Scientist: How does a binder hold a surface that is oily in one spot and charged in the next? This site, on a thioredoxin domain-containing protein from diatoms (Bacillariophyta), sets aromatic and aliphatic side chains beside several acids.

Colleague: The general answer is nonpolar groups over the oily part and positive charges facing the acids, all in one pose. Nothing here has been measured in a binding experiment: structures and outcomes alike are computed.

Scientist: Here are the two chains. Numbering runs sequentially along each, not by an antibody scheme.
Target: MVVPAIKPGEVVHCSSEEDYFEILQLAGDKLVVVDCFAEWCPPCKAIAPVFEAFARQHPQVVFLKVDVDHVPTIKSILSVWAMPTFAFVKHGSKVGSFVGAKESMLKYGIENDGNVGICSSCAIM
Starting nanobody: DVQLQASGGGSVQAGGSLRLSCVASQNISSFYFLGWYRQVPGSQRERVALINSQNIVYAGSVEGRFTISRDNAKNSIYLQMNNLKPEDSAVYYCRAMGRGSYWGQGTQVTVSS

Predicted complex (target, then binder):
Amino acid sequence: MVVPAIKPGEVVHCSSEEDYFEILQLAGDKLVVVDCFAEWCPPCKAIAPVFEAFARQHPQVVFLKVDVDHVPTIKSILSVWAMPTFAFVKHGSKVGSFVGAKESMLKYGIENDGNVGICSSCAIM
Amino acid sequence: DVQLQASGGGSVQAGGSLRLSCVASQNISSFYFLGWYRQVPGSQRERVALINSQNIVYAGSVEGRFTISRDNAKNSIYLQMNNLKPEDSAVYYCRAMGRGSYWGQGTQVTVSS
Repeated sequence: MVVPAIKPGEVVHCSSEEDYFEILQLAGDKLVVVDCFAEWCPPCKAIAPVFEAFARQHPQVVFLKVDVDHVPTIKSILSVWAMPTFAFVKHGSKVGSFVGAKESMLKYGIENDGNVGICSSCAIM
Repeated sequence: DVQLQASGGGSVQAGGSLRLSCVASQNISSFYFLGWYRQVPGSQRERVALINSQNIVYAGSVEGRFTISRDNAKNSIYLQMNNLKPEDSAVYYCRAMGRGSYWGQGTQVTVSS
């Protein structure tokens, strides 16, 4: 009955694999940016406010936060091997990702529809 | 509106094999995930296997024994179940997940001895 709402400008918290599937369904054609974190991870904590700020700046993009220790299926689906990992998903498929608390890569990926393969502004960072 | 028709269940002795099939009424390449779930009476439905364009995920209890696959041309997904155990007995459901989530009607698998 109750369907989780995606609130533009706010980070969506995912607590189960079913939440993940439902969020992808609700996102439709929108870019989904997934912050894959763990509670023991200091860089994950450090970048969290930046992720929230990007969500406020880009209400047309879905920002999703997943604790991959609690949802291991999502860790597998997104091929997460280190934290934080930021994955860019469209229509249920990962179109890009990167490892590390890298604000410039996050900005680049958001602005380039998830394509993080070449980032000239990130090359020195 | 998507219809999923599951088949291939039956009775088999422990150590045996079965192959489940699920035919979709629409192009399965448009779904984000395809999968098999199972349920025993009194329990919640559990994920057995998921497949998307790049990844396959299995429940730990079936890894190495079960193989999920798909044939986009036939709009079908499959579950090859080898070395079956009595604890694999359940109703097996196929599922397609995309902009909507759809379930097959289920097919009974019974493993004896």
How does the start sit on the site?

Colleague: In the model, binder Tyr32 and Phe33 in CDR1 cover the oily part: Tyr32 lies on target Leu24, His91 and Gly92, and Phe33 on Tyr20, Phe21 and Ile77. Framework Arg47 pairs with target Glu17 and hydrogen-bonds to Thr73. Val57 in CDR2 rests on Ser76. In CDR3, Arg95 and Arg99 form salt bridges with Glu18 and Asp29, while Met97 covers Phe21.

Scientist: Begin with Y32S, which trades the CDR1 aromatic ring for a small hydroxyl group. What does it do?

Colleague: The predicted effect is strongly negative, so the start remains the incumbent. Tyr32 lies against target Leu24, His91 and Gly92; with Ser32, the model finds no bound arrangement it can trust. Serine is probably too small to cover that surface.

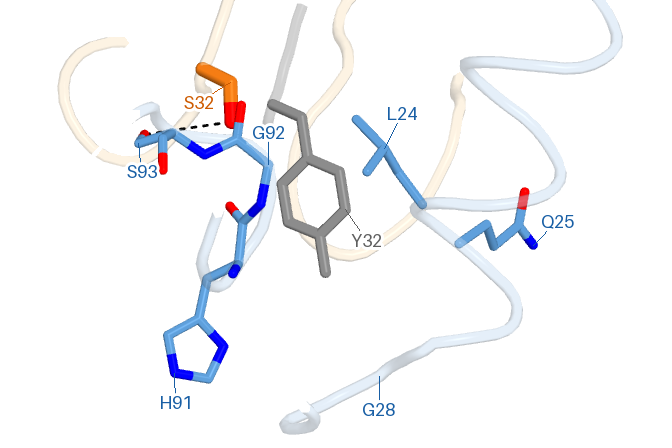
Y32S, with the old side chain in gray, the new one in orange and target residues including Leu24, His91 and Gly92 in blue. Dashes in these pictures mark polar contacts in a single prediction; the description keeps to bonds found in a majority of the models.

Scientist: And R95Y in CDR3, an aromatic ring in place of a positive charge?

Colleague: This variant is predicted to bind far more weakly, and the incumbent stays. Arg95 forms a salt bridge with target Glu18. Tyrosine has no positive charge to offer that acid, which may be why the predicted pose falls apart.

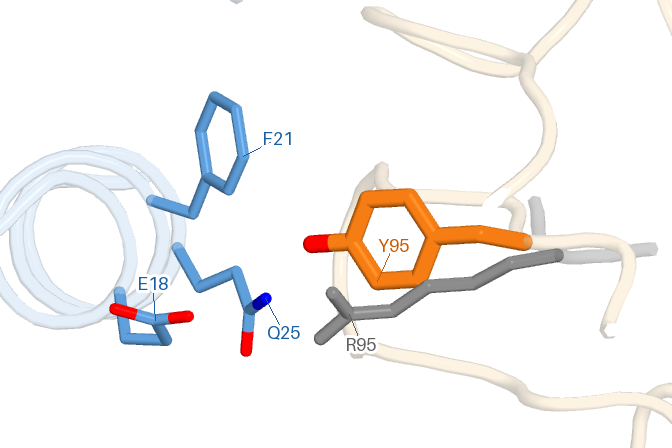
R95Y beside target residues Glu18, Phe21 and Gln25.

Scientist: Next, a CDR2 pair, Q54E/I56T. Neither original side chain has a steady target contact.

Colleague: It ranks higher in the predictions and becomes the incumbent. Glu54 now lightly meets target Lys94, and Thr56 still has no lasting contact. Nearby, the unchanged Asn55 gains a hydrogen bond to the backbone of target Ile77. Opposite charges at Glu54 and Lys94 may help, but the pair was not separated.

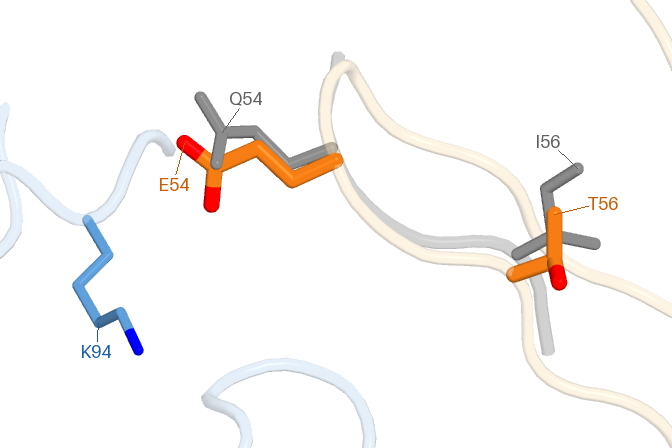
Q54E/I56T near target Lys94.

Scientist: What if that new acid is removed, alongside a larger CDR3 residue: E54A/G100L?

Colleague: Predicted affinity is essentially unchanged, so the incumbent is kept. Ala54 loses the light touch on target Lys94, and Leu100 brushes Gln25 much as Gly100 did. Asn55 loses its bond to the Ile77 backbone, while the Gly98 backbone and the Ser101 side chain each gain a hydrogen bond to Gln25. The gains and losses may roughly cancel.

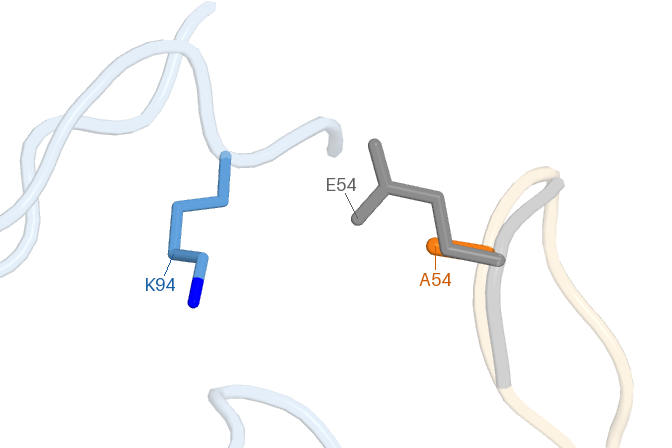
E54A near target Lys94.

Scientist: Then L50N/V57L, which makes one CDR2 position polar and lengthens another nonpolar side chain.

Colleague: A much weaker binder is expected, and the incumbent holds. Leu50 packs against target Phe21, while Val57 only grazes Thr73, Ser76 and Ile77. The variant has no dependable pose. Polar asparagine is probably a poor partner for Phe21, though V57L may share the blame.

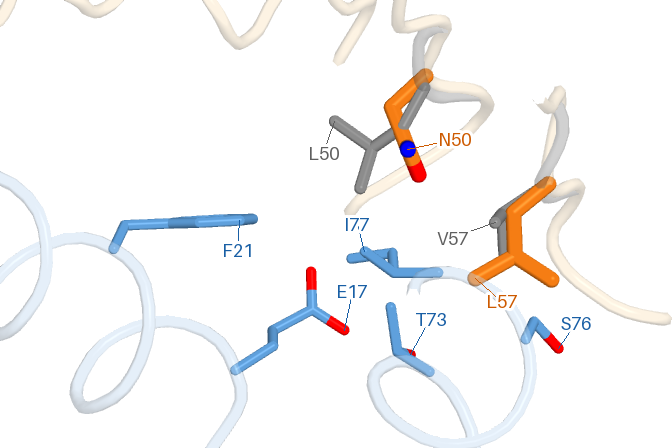
L50N/V57L laid onto the earlier design's pose, with target residues including Phe21, Thr73, Ser76 and Ile77.

Scientist: How about N52V/S53H, also in CDR2?

Colleague: Predicted affinity decreases sharply, leaving the incumbent in place. Asn52 makes only slight contact with target Ile77, and Ser53 with Ser93, yet the variant's bound pose cannot be trusted. Contacts that light don't explain so large a drop.

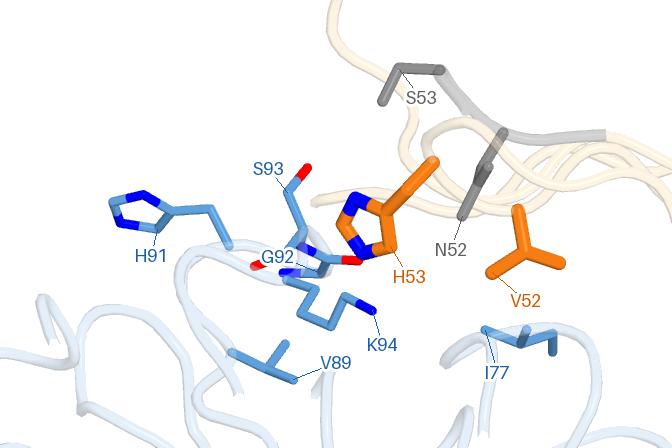
N52V/S53H laid onto the earlier design's pose, with target residues including Ile77, Ser93 and Lys94.

Scientist: Suppose CDR1 keeps an oily side chain without the ring, and position 52 takes a histidine: Y32I/N52H.

Colleague: This ranks far lower in the predictions, and the incumbent stands. Tyr32's packing on target Leu24, His91 and Gly92 is lost along with a credible pose, as is Asn52's light touch on Ile77. Isoleucine is nonpolar but lacks an aromatic face, which may matter here; N52H clouds the reading.

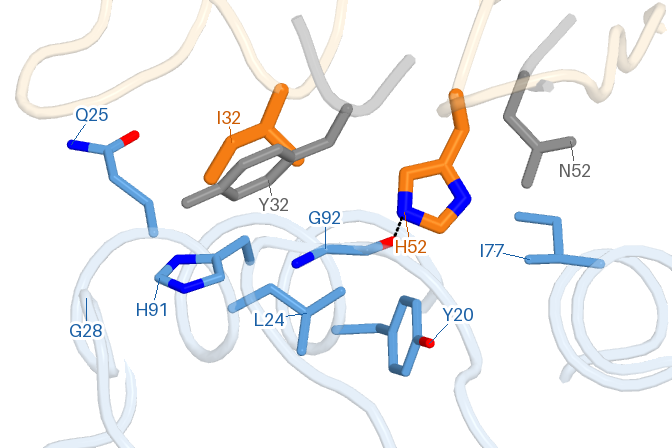
Y32I/N52H, with target residues including Leu24, Ile77, His91 and Gly92.

Scientist: Y32A/M97Q shrinks the same CDR1 residue and makes a CDR3 residue polar. Where does that land?

Colleague: The predicted effect is again strongly negative, with no change of incumbent. Tyr32 covers target Leu24, His91 and Gly92, Met97 covers Phe21, and neither replacement is placed reliably. Both edits probably cost nonpolar contact, but their shares can't be told apart.

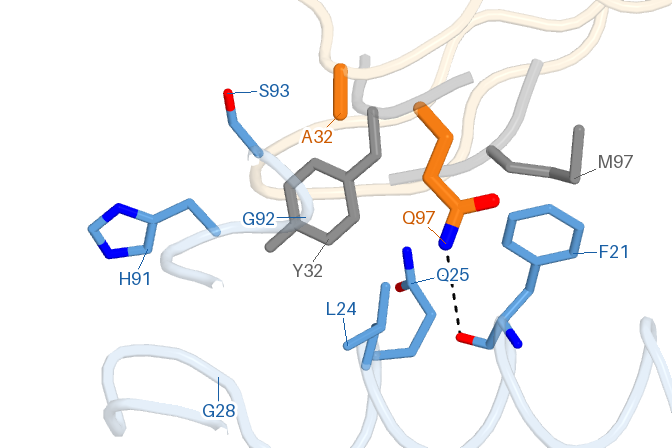
Y32A/M97Q, with target residues including Phe21, Leu24, His91 and Gly92.

Scientist: Now G98R/S101G, which puts a long charged side chain into CDR3 and removes a small polar one.

Colleague: It is predicted to bind far more weakly, so the incumbent carries on. Gly98 and Ser101 each touch target Gln25 only lightly, and the variant has no reliable pose. Arginine may be too bulky where glycine sits, but the contacts alone don't settle it.

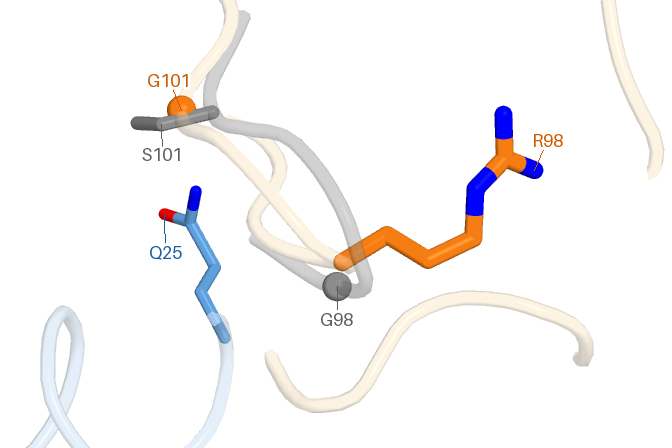
G98R/S101G laid onto the earlier design's pose, beside target Gln25.

Scientist: R99K/S101E keeps a positive charge at one CDR3 position and adds a negative one nearby.

Colleague: Expect a far weaker binder; the incumbent is retained. Arg99 packs on target Gly28 and forms a salt bridge with Asp29, whereas Lys99 holds no steady contact. Glu101 still only brushes Gln25. An extra negative charge may sit badly at a site rich in acids, though the two edits aren't separated.

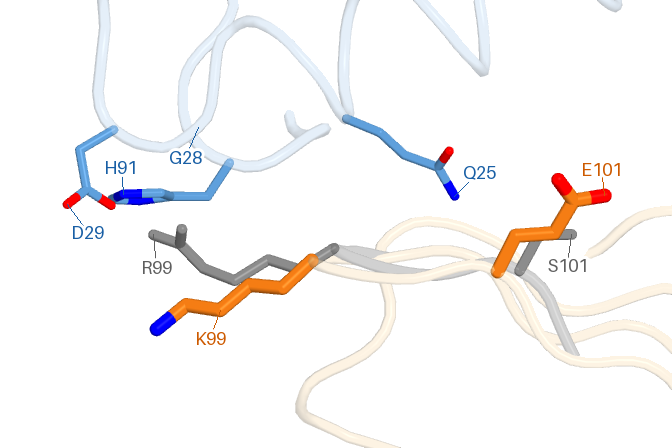
R99K/S101E, with target residues Gln25, Gly28, Asp29 and His91.

Scientist: Back to CDR1, with a bigger aromatic alone: Y32W.

Colleague: Predicted affinity increases, and this variant takes over as the incumbent. Trp32 keeps Tyr32's packing on target Leu24, His91 and Gly92, adds Gln25, and hydrogen-bonds to the His91 backbone. Elsewhere, Asn55 bonds to the Ser76 backbone, Val57 packs on Thr73, and the Gly98 backbone bonds to Gln25. The larger aromatic surface probably suits this patch.

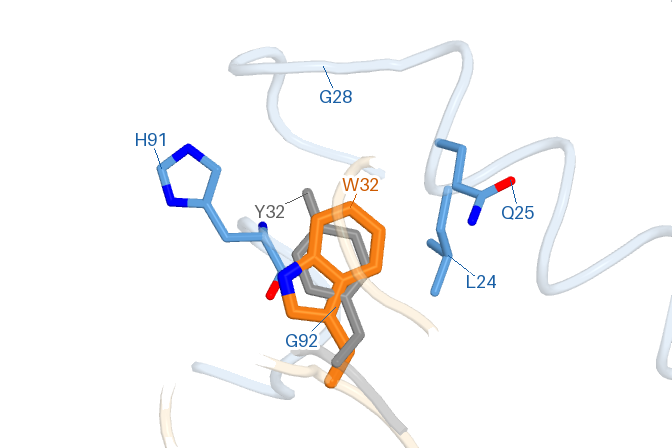
Y32W, with target residues including Leu24, Gln25, His91 and Gly92.

Scientist: Do large aromatics also suit CDR2? Take E54Y/V57W.

Colleague: They rank far lower in the predictions, and the Trp32 design stays the incumbent. Trp57 does pack on target Ser76 and Ile77 and hydrogen-bonds to Ser76, but Tyr54 loses Glu54's light contacts with Ser79 and Lys94. Phe33 no longer packs on Leu24, and Asn55 loses its bonds to the Ser76 and Ile77 backbones. The added bulk may disturb these neighbors.

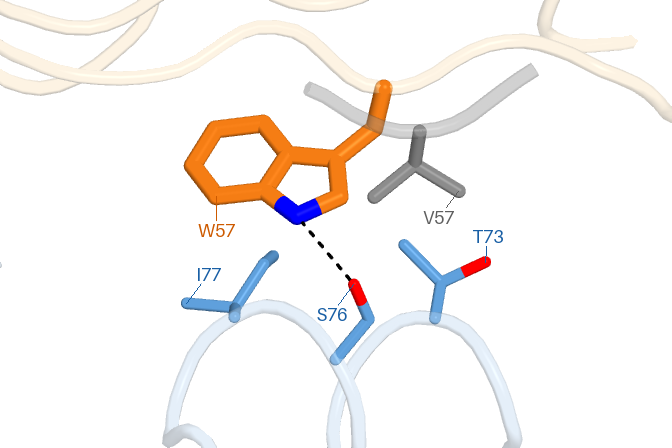
V57W, with target residues Thr73, Ser76 and Ile77.

Scientist: N52W/R95Q adds a CDR2 aromatic and neutralizes a CDR3 arginine.

Colleague: The predicted effect is negative, though less severe, and the incumbent remains. Trp52 packs on target Ser76 and Ile77, and Ser101 gains a hydrogen bond to Gln25. Against that, Gln95 loses the salt bridge to Glu18, Phe33 leaves Leu24, and Asn55 loses both backbone bonds. Without its charge, position 95 probably can't satisfy Glu18, but N52W may contribute too.

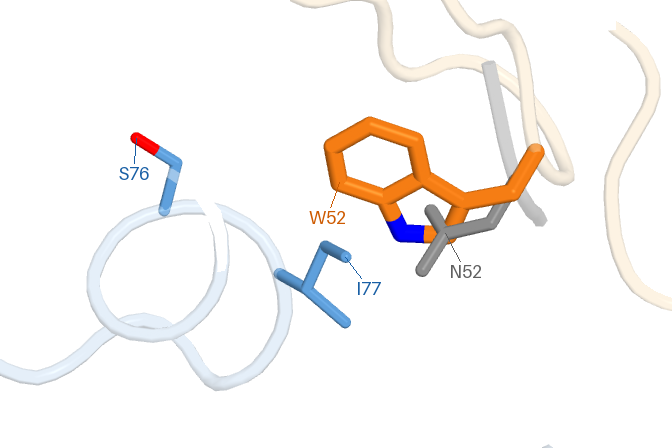
N52W, with target residues Ser76 and Ile77.

Scientist: What about L50Y/R99Q, an aromatic over the oily patch and a neutral side chain near Asp29?

Colleague: Much weaker binding is predicted, and the incumbent is untouched. Leu50 packs on target Phe21 and Arg99 pairs with Asp29; neither replacement has a trustworthy position. Tyrosine may be too large for leucine's place, but the joint test leaves that open.

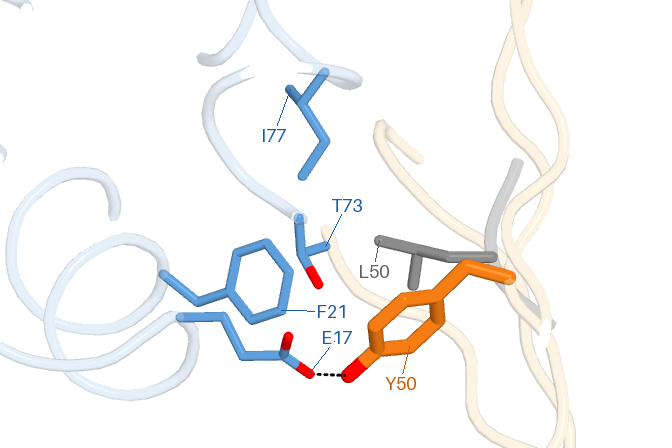
L50Y, with target residues including Phe21, Thr73 and Ile77.

Scientist: And F33N/G100S, polar edits in CDR1 and CDR3?

Colleague: Predicted affinity falls steeply, so there is no new incumbent. Phe33 packs on target Phe21, Leu24 and Ile77, and the Gly100 backbone hydrogen-bonds to Gln25. No convincing pose survives. Asparagine is probably too polar for that oily cluster, though G100S is a second possible cause.

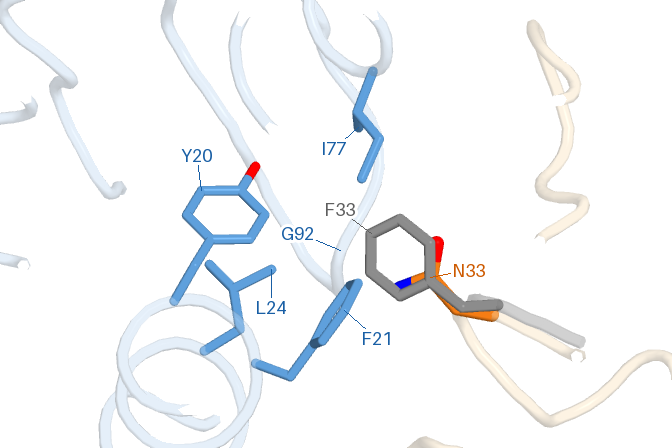
F33N, with target residues including Phe21, Leu24 and Ile77.

Scientist: G100L/S101T enlarges two neighboring CDR3 side chains. How does it fare?

Colleague: It is predicted to bind more tightly and becomes the incumbent. Thr101 hydrogen-bonds to target Gln25, which Ser101 only grazed. Leu100 touches Gln25 lightly, giving up Gly100's backbone bond, and Asn55 loses its bond to the Ser76 backbone. The new Thr101 bond may outweigh those losses, but the edits arrive together.

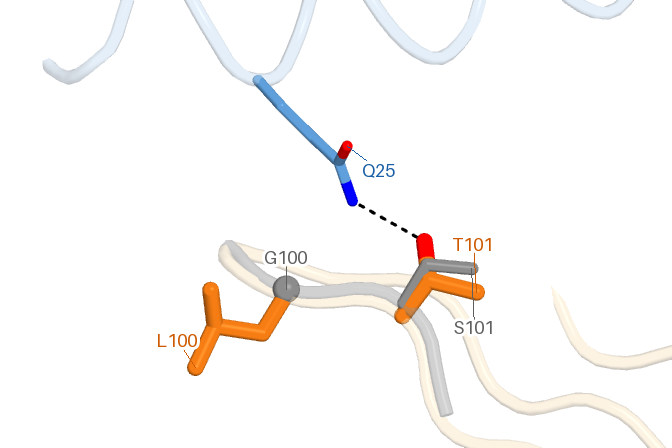
G100L/S101T beside target Gln25.

Scientist: Now R99N alone, which removes the charge facing Asp29.

Colleague: No real change is predicted, and the incumbent is kept. Arg99's salt bridge with target Asp29 disappears, leaving Asn99 a faint contact with Gln25. That pairing may add little overall.

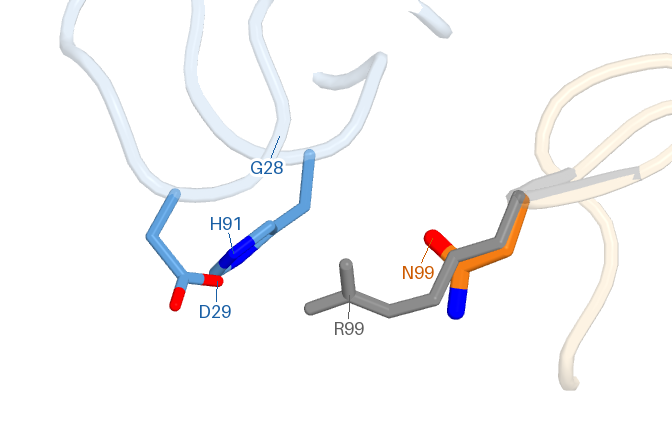
R99N, with target residues Gly28, Asp29 and His91.

Scientist: And N55L/M97D, which swaps polar for oily in CDR2 and oily for acidic in CDR3?

Colleague: The variant is expected to be a far weaker binder, so the incumbent stays. Asn55 hydrogen-bonds to the target Ile77 backbone and to Ser79, and Met97 packs on Phe21. The model can't place the variant with confidence. Leucine's side chain can't form hydrogen bonds, and aspartate is a poor match for an oily ring; either could be the cause.

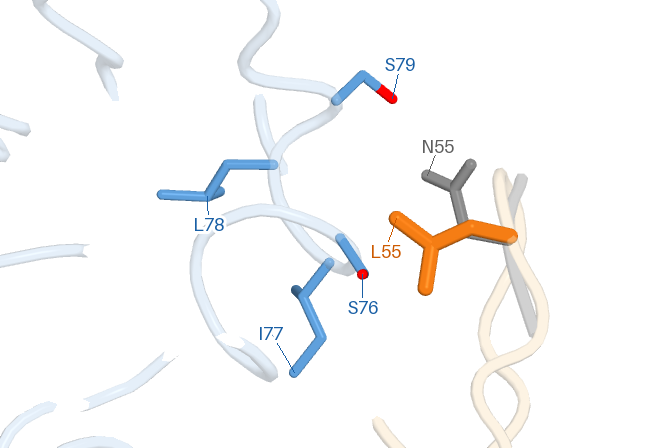
N55L laid onto the earlier design's pose, with target residues Ser76, Ile77, Leu78 and Ser79.

Scientist: So which design comes out on top overall?

Colleague: The G100L/S101T incumbent, which also carries Y32W and Q54E/I56T. It is predicted to bind far more tightly than the start, in a confident modelled pose.
Final design: DVQLQASGGGSVQAGGSLRLSCVASQNISSFWFLGWYRQVPGSQRERVALINSENTVYAGSVEGRFTISRDNAKNSIYLQMNNLKPEDSAVYYCRAMGRLTYWGQGTQVTVSS

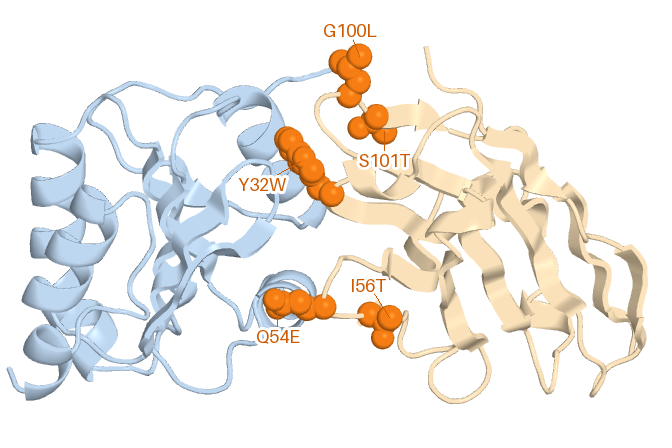
The whole final complex, with the target in pale blue, the binder in pale orange and the side chains that differ from the start as orange spheres.

Scientist: What, then, does this target want from a binder?

Colleague: The predictions favor a broad aromatic at binder position 32, over target Leu24, His91 and Gly92: tryptophan beats tyrosine, and serine fails alone. Isoleucine and alanine also fail, though with partner edits. Around Phe21, they favor keeping Phe33, Leu50 and Met97 nonpolar. Size may matter too, since L50Y fails, but every test at these three positions was a joint one.

Scientist: And the charged and polar positions?

Colleague: Arginine at 95, facing Glu18, is the best-supported charge, since R95Y alone fails badly. Arg47 pairs with Glu17 but was never varied. Arg99 looks replaceable by asparagine, so a visible salt bridge isn't always worth much. Asn55 and Thr101 supply hydrogen bonds worth keeping, with less certainty. The predictions advise against bulky aromatics at 54 and 57 together, and against polar or acidic groups over Phe21. New contacts, like those of Trp57, don't help if the rest of the interface loosens.